The target was an ABC transporter ATPase from a Saprospiraceae bacterium, possibly just one domain of it: MKFKDLEGFAPDSKVWVFVANRKLINSEVEKIRQRLKDFCVKWVSHSDKLKAEGFVVDDVLILLAVDNKMYSASGCSIDSAMRFIQELEREFNVELLDRQNFAYVSEGKSELVRKSDLRQKMSNGEISGSTLFYNPLVSNFQELQSDFLKPMDSFWMKNMV

The starting binder was a 63-residue miniprotein: MELKDVLFYIFEEDDNLSKEQILSIFRKYVKENKATKEEIKDMKEVYKAIGYKDYDNFEELVQ

In silico complex, binder last:
Amino acid sequence: MKFKDLEGFAPDSKVWVFVANRKLINSEVEKIRQRLKDFCVKWVSHSDKLKAEGFVVDDVLILLAVDNKMYSASGCSIDSAMRFIQELEREFNVELLDRQNFAYVSEGKSELVRKSDLRQKMSNGEISGSTLFYNPLVSNFQELQSDFLKPMDSFWMKNMV
Amino acid sequence: MELKDVLFYIFEEDDNLSKEQILSIFRKYVKENKATKEEIKDMKEVYKAIGYKDYDNFEELVQ
Repeated sequence: MKFKDLEGFAPDSKVWVFVANRKLINSEVEKIRQRLKDFCVKWVSHSDKLKAEGFVVDDVLILLAVDNKMYSASGCSIDSAMRFIQELEREFNVELLDRQNFAYVSEGKSELVRKSDLRQKMSNGEISGSTLFYNPLVSNFQELQSDFLKPMDSFWMKNMV
Repeated sequence: MELKDVLFYIFEEDDNLSKEQILSIFRKYVKENKATKEEIKDMKEVYKAIGYKDYDNFEELVQ
């Protein structure tokens, strides 16, 4: 998976992944993309504008990235990003922060599974070690480039197979 | 008991285990099995995945 708008970001640029608890409908995706664009334009650290981008990946997750090349995110700027995500949760009646949901690819489509259902989907064969998962633990641009979409058995989720 | 079994147990049962209980389980494994750096990395990633924010200190926490 490639993120053209992140060309030139430093490898240690910060990245956050927020997996939704349900699939977003197309109108929600469009609205969230606009909200991300508006937020990233105004996002500052110590009054300095951050170079940032936001994405909705298919209909299952949100990704924020902040370039670390000129200015880095502060605690206050990270708090404002978390408040922004909470605003999205309220506006769209969706959970993005509960950490209980994982996104994967099935038959060319992105799907969601809740942690409590993972063992069942594995035992009935819907999910296997070869299933491609979005890695929600990527935290920088280098990891986003190398470790974002991988077979379940090829990264930390291998321990659940 | 293999590391995989320990990690899956912790992943499934994190709501019923305290942070200190989880760290105690990891410390026991590290000591008794002479956990490799790769095994400690796998533990750290599960610790982070279940929501603990202090994962940057994980190696100290499990010594």

The site took in the target's helical residues K115, L118, R119, W156, K158, N159 and M160, the strand residue F102, and the loop residues R99, Q100, P136, L137, S139 and V161. It thus mixed greasy side chains with positive charges, and the binder met it with helices 1 and 3.

All the structures and outcomes here were computed, with each predicted complex judged at its interface, and none was measured. Each variant was built on the best design so far, the template, and compared with it.

We began with D14N, on the binder's helix 1, where the aspartate formed a salt bridge with the target's K115. The variant underperformed in silico and could not be placed reliably on the target. Asparagine keeps the shape but drops the charge, and this template may have depended on that attraction.

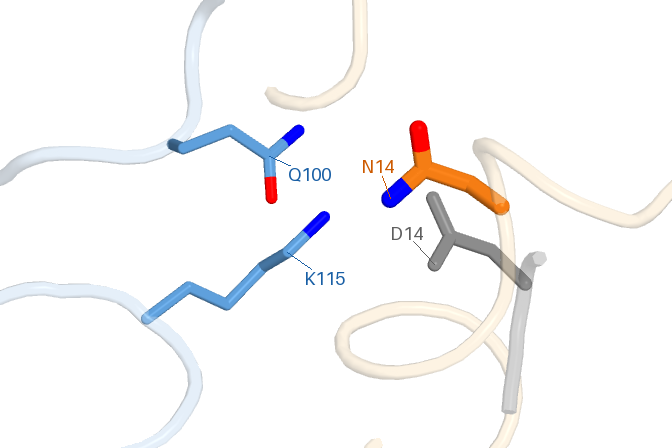
D14N near the target's Q100 and K115, with the old side chain in gray, the new one in orange and target residues in blue. Dashes in these pictures mark polar contacts in a single prediction; the text counts only contacts that most of the models share.

L7Y, also on helix 1, replaced a leucine that rested against the target's N159. The modelled interface deteriorated, and the binder's position became uncertain. A longer, more rigid aromatic side chain may have fitted poorly there.

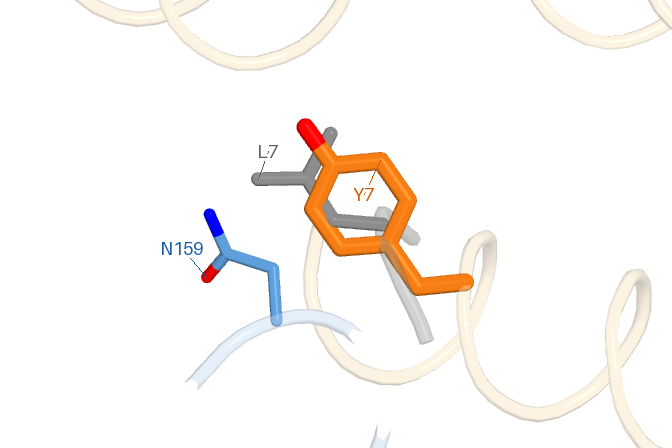
L7Y beside the target's N159.

Next came E12Q, E38L and V46L together. The binder's E12 paired with the target's R119, while on helix 3, E38 grazed K158 and V46 lay against M160. This variant underperformed, with no dependable binding mode. Removing acids beside positive target residues might have mattered, as might reshaping position 46.

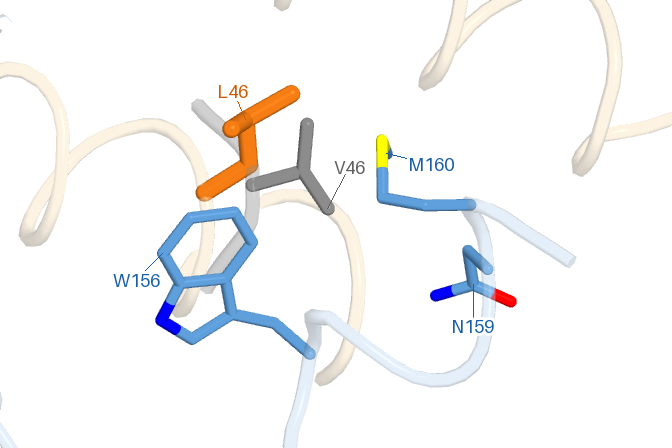
V46L with the target's W156, N159 and M160.

F11V shrank a well-connected residue of helix 1. The phenylalanine nestled among the target's F102, K115, W156 and M160, and its backbone hydrogen-bonded to K115. The modelled interface held roughly level, and the template stayed. However, the binder had moved to a different pose, in which V11 only brushed M160, so the tie did not show that valine could do the ring's job.

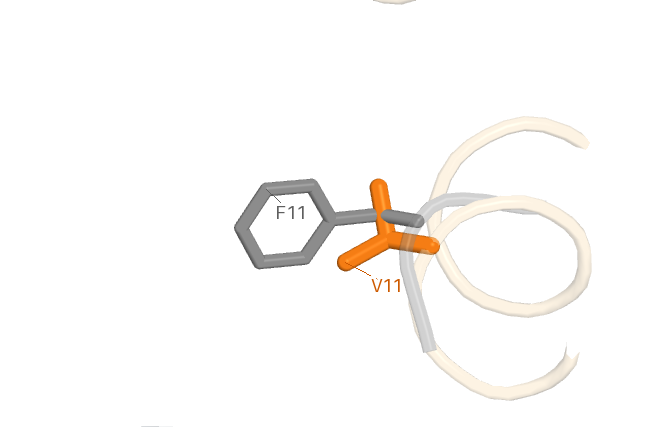
F11V, with the old binder laid onto the new pose and no target residue near enough to draw.

Another variant combined L7T, F11M, E38D and V46W, altering the binder's contact with N159, the ring at 11, the light touch on K158 and the contact with M160. It underperformed in silico, and no convincing complex emerged. Flexible methionine may have stood in poorly for a flat ring, or tryptophan may have crowded position 46.

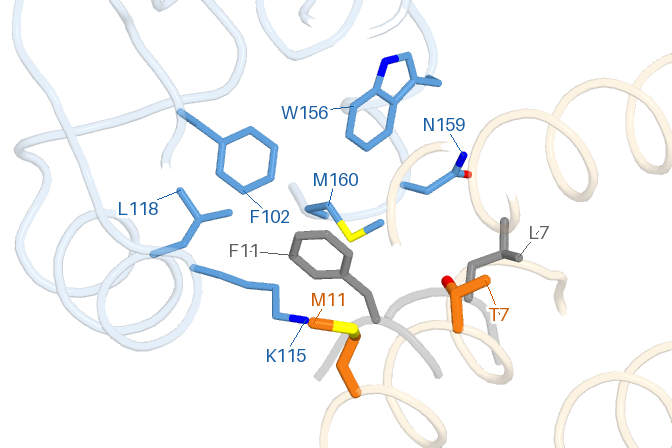
F11M and L7T laid onto the earlier pose, with target residues including F102, W156, N159 and M160.

V46I, A49N, G51R and K53N covered helix 3 and the following loop. V46 met the target's M160, A49 sat against L137 and W156, G51 skimmed R99, and K53 had no lasting contact. The modelled interface deteriorated and the pose was left in doubt. A polar amide facing greasy residues was one plausible cost, and an arginine near R99 another.

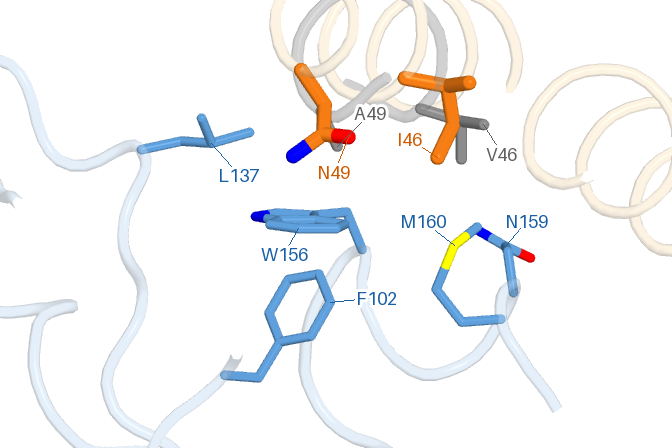
A49N and V46I with the target's F102, L137, W156, N159 and M160.

Then came F8M, F11L, K48F and K53R. The binder's F8 leaned on the target's R119 and M160, F11 occupied its hydrophobic cluster, K48 lay along L137, and K53 had no steady partner. The set underperformed, giving no trustworthy placement. Leucine may have filled the space of F11 poorly, although no swap was tested separately.

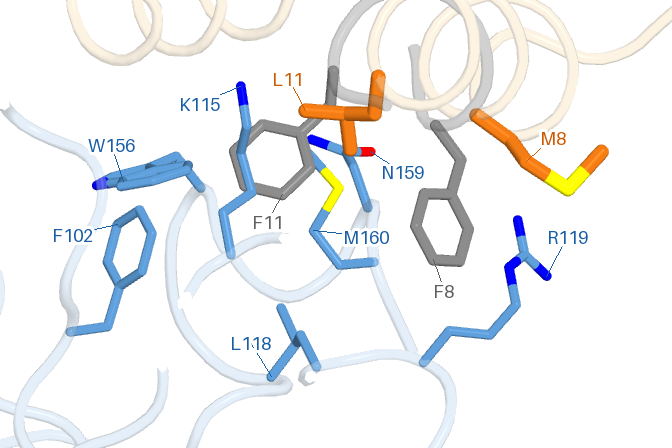
F11L and F8M laid onto the earlier pose, with target residues including F102, R119, W156 and M160.

K4L, L7R, F8L and F11V rewrote much of helix 1. K4 touched the target's N159 and V161 and hydrogen-bonded to the V161 backbone, L7 met N159, F8 met R119 and M160, and F11 sat in its cluster. In silico, the result was about even, so the template was kept. The pose had changed again, and none of the new residues held a steady contact, so this said little about their fit at the original site.

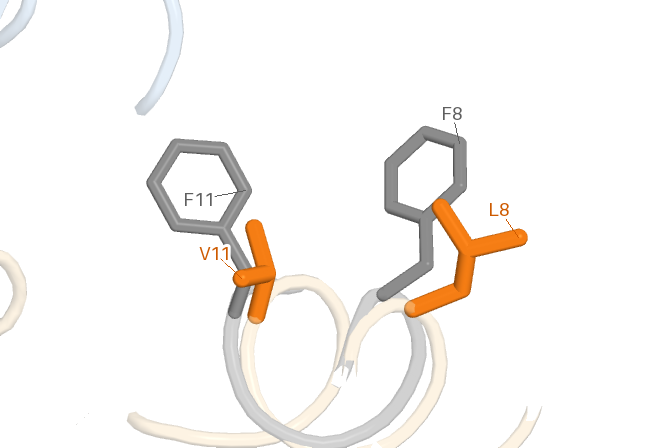
F11V and F8L, with the old binder laid onto the new pose and no target residue within drawing distance.

K4L and F11A were then joined by E38M and K53A. These replaced the lysine bonded to the target's V161, the clustered ring, the acid grazing K158 and a loop residue without a regular partner. The modelled interface deteriorated, with no clear docking position. Leucine cannot make lysine's side-chain hydrogen bond, and alanine would leave the ring's space largely empty, so either could have contributed.

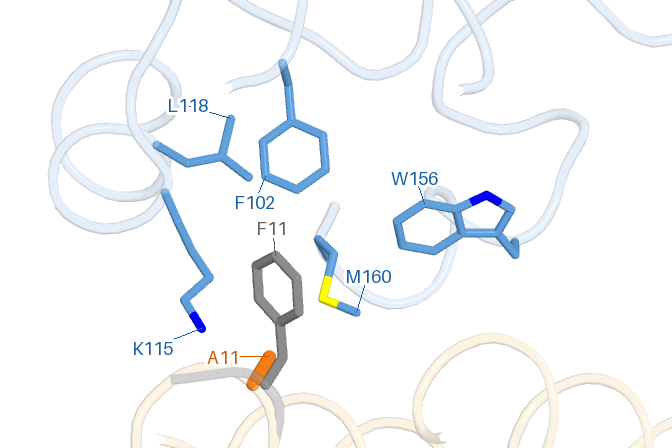
F11A laid onto the earlier pose, with the target's F102, K115, L118, W156 and M160.

E12F exchanged the helix 1 glutamate, and its salt bridge to the target's R119, for an aromatic ring. It outperformed the template by a wide margin in silico and took its place. F12 packed against the target's K115, L118, R119 and M160. Lysine and arginine have long hydrocarbon stems, and here they apparently formed a greasy patch with the leucine and methionine. Covering that patch was probably worth more than an exposed charge pair.

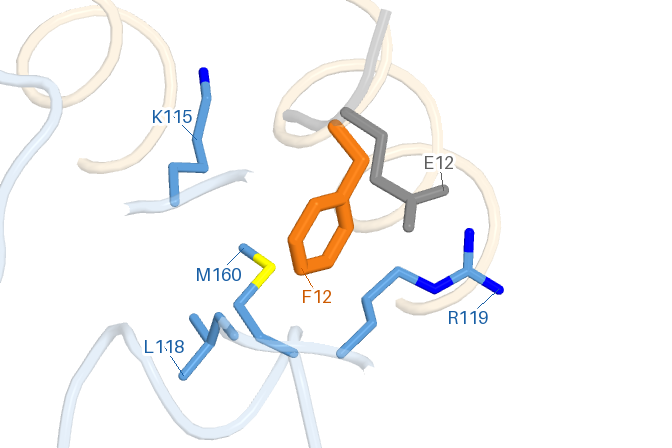
E12F with the target's K115, L118, R119 and M160.

On that template we saw L7H, V46F and G51W. L7 still met the target's N159, while V46 only grazed M160 and G51 only grazed R99. The modelled interface deteriorated sharply, and the binder lacked a reliable pose. All three swaps introduced rings, perhaps more bulk than these positions could take.

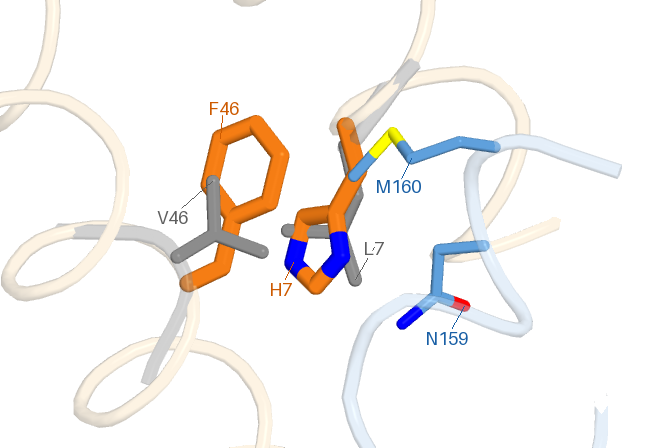
L7H and V46F laid onto the earlier pose, with the target's N159 and M160.

F11V, F12D, E45M and G51Q changed both neighbouring rings of helix 1, which shared the target's K115 and M160, along with E45, which lay against W156, and the glycine near R99. The variant underperformed badly, and its placement was uncertain. Losing both rings and putting a charge against the greasy patch seemed the likeliest explanation.

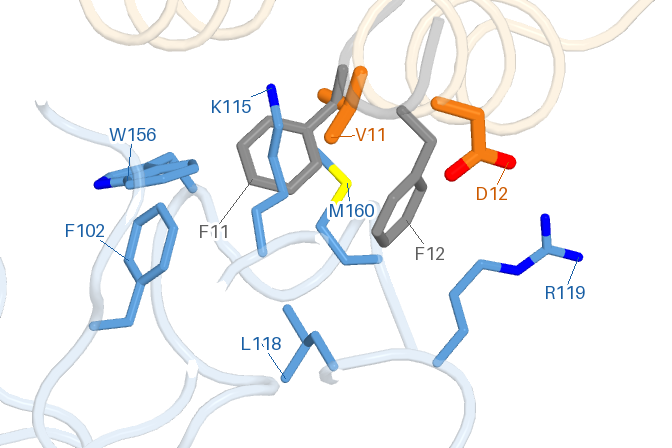
F11V and F12D laid onto the earlier pose, with the target's F102, K115, L118, R119, W156 and M160.

F11H, on its own, put a different ring among the target's F102, K115, W156 and M160. The modelled interface deteriorated greatly, and no credible pose remained. Histidine is smaller and more polar than phenylalanine, which suggested that this pose needed a sizeable hydrophobic surface here, and that being aromatic was not enough.

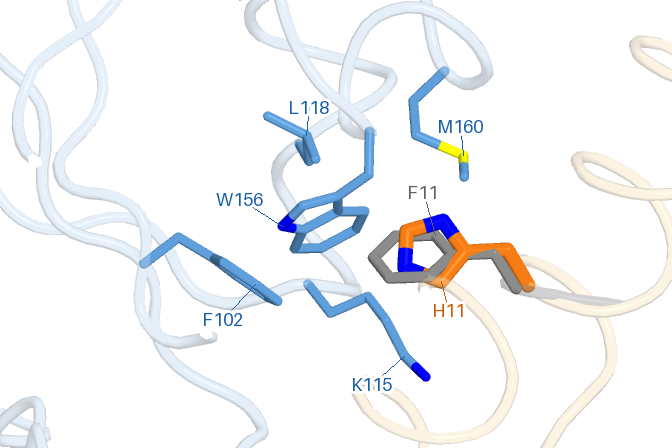
F11H laid onto the earlier pose, with the target's F102, K115, L118, W156 and M160.

F8K, E45D and I50L came as a group. F8 had rested on the target's R119 and M160, E45 on W156, and I50, in helix 3, had no steady contact. The modelled interface improved, and all three were carried forward. K8 kept the M160 contact and hydrogen-bonded to the backbone of V161, D45 lay against both L137 and W156, and L50 lightly touched K115. Lysine plausibly suited position 8 by offering a stem for packing and a tip for bonding, though the credit could not be divided.

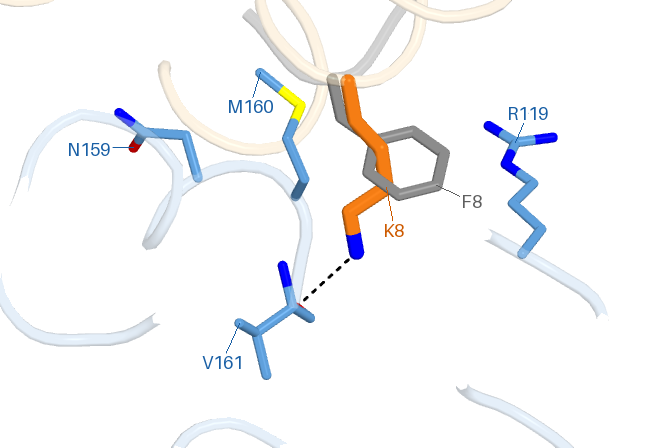
F8K with the target's R119, N159, M160 and V161.

D45R then replaced the aspartate lying against the target's L137 and W156. This single swap underperformed heavily, leaving the binding mode unresolved. Both acids had been accommodated here, so arginine's greater length or its positive charge, near the target's K158, may have been to blame.

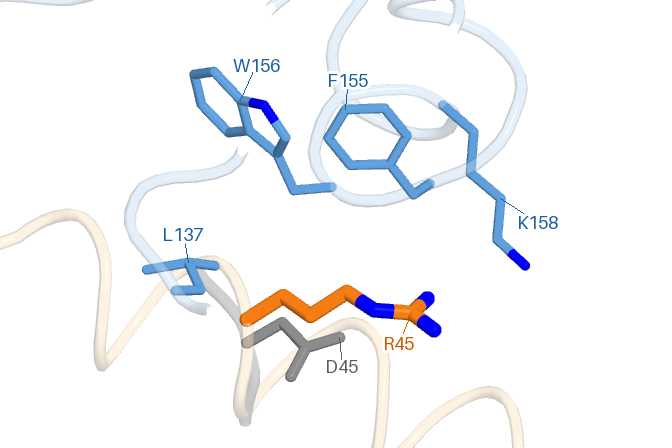
D45R with the target's L137, F155, W156 and K158.

K4L, L7R, D45S and L50V spanned both contact helices. K4 and L7 met the target's N159, K4 also bonded to V161, D45 met L137 and W156, and L50 brushed K115. The modelled interface deteriorated steeply, with no pose that could be trusted. Losing the K4 hydrogen bond or the acid at 45 could have contributed, but neither was isolated.

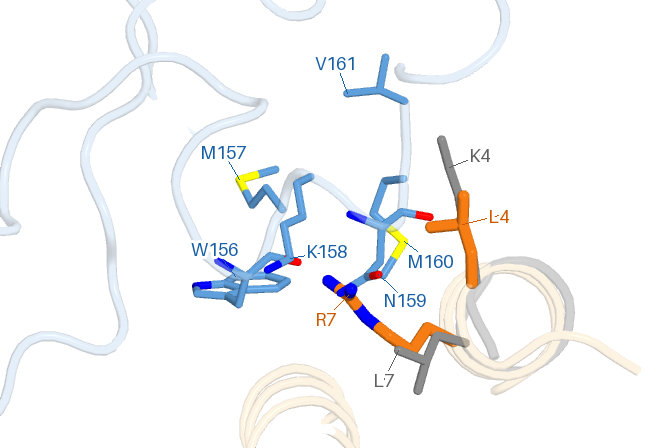
K4L and L7R laid onto the earlier pose, with target residues including K158, N159, M160 and V161.

G51M added a side chain to the loop glycine that skimmed the target's R99. It underperformed in silico, even though M51 now packed against R99. The contacts did not explain this, but glycine allows backbone angles that other residues resist, and the loop may have needed them.

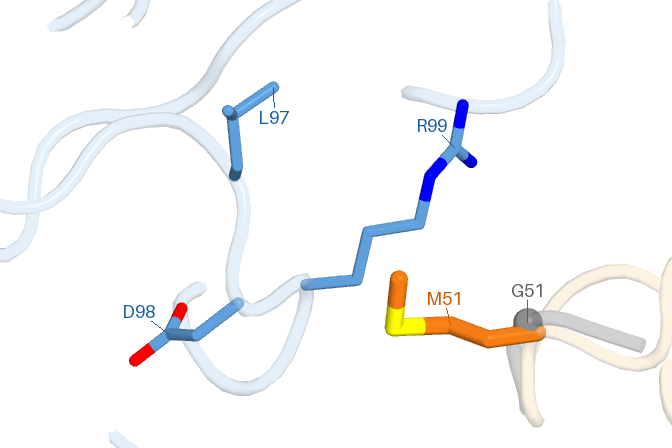
G51M with the target's L97, D98 and R99.

D14S, F26L, A49V and F58I touched all four helices. D14 formed the salt bridge with the target's K115 and A49 sat against L137 and W156, while F26 in helix 2 and F58 in helix 4 had no steady target contacts. The variant outperformed the template and replaced it. S14 hydrogen-bonded to K115, V49 kept alanine's partners, and L26 and I58 still had no steady contact. Valine may have filled the hydrophobic space more fully, but no swap could be credited alone. The charge at 14 was evidently dispensable in this setting, despite the earlier D14N result.

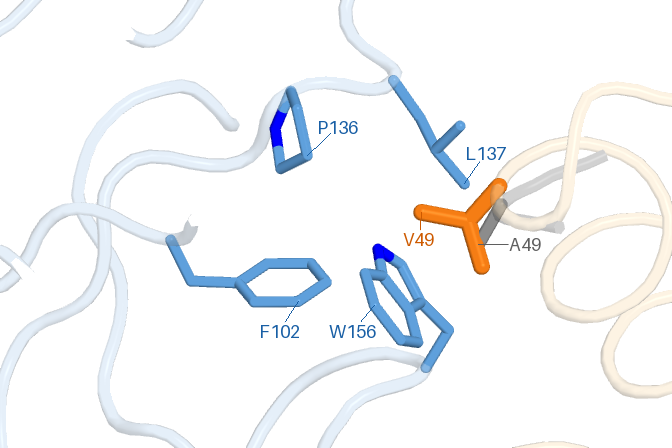
A49V with the target's F102, P136, L137 and W156.

That variant was the best overall: MELKDVLKYIFFESDNLSKEQILSILRKYVKENKATKEEIKDMKDVYKVLGYKDYDNIEELVQ

It carried F8K, E12F, D14S, F26L, E45D, A49V, I50L and F58I. It far outperformed the starting design in silico, and its interface was predicted with confidence.

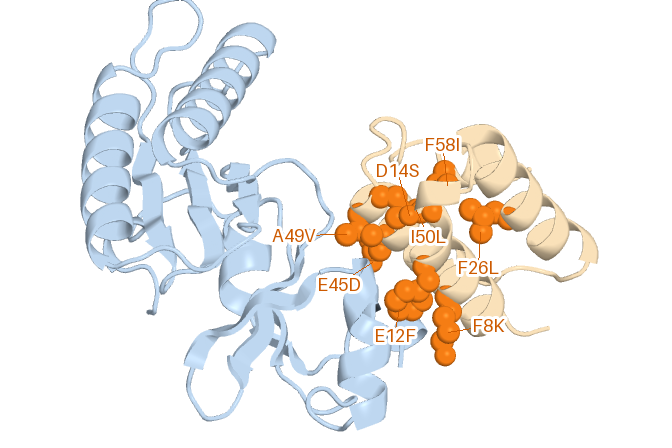
The final complex, with the target in pale blue, the binder in pale orange and side chains that differ from the start as orange spheres.

So what did this target want? The predictions favored two large hydrophobic rings on the binder's helix 1: F11 against the target's F102, K115, W156 and M160, and F12 against K115, L118, R119 and M160. Around them, they favored lysines at binder positions 4 and 8 reaching the V161 backbone, leucine at 7 against N159, and a small partner for K115 at 14, either aspartate or, in the best design, serine.

On helix 3, the favored design paired D42 with the target's K158, and covered L137 and W156 with a short acid at 45 and a small hydrophobic residue at 49, while K48 lay along L137. Several of these preferences rested only on grouped swaps, and position 42 was never varied.

The predictions argued against histidine at binder position 11, where smaller or more flexible residues never helped either, and against tyrosine at 7, asparagine at 14, arginine at 45 and methionine in place of the loop glycine at 51. Above all, they favored covering the target's greasy surface, including the stems of its charged residues, even at the price of a salt bridge.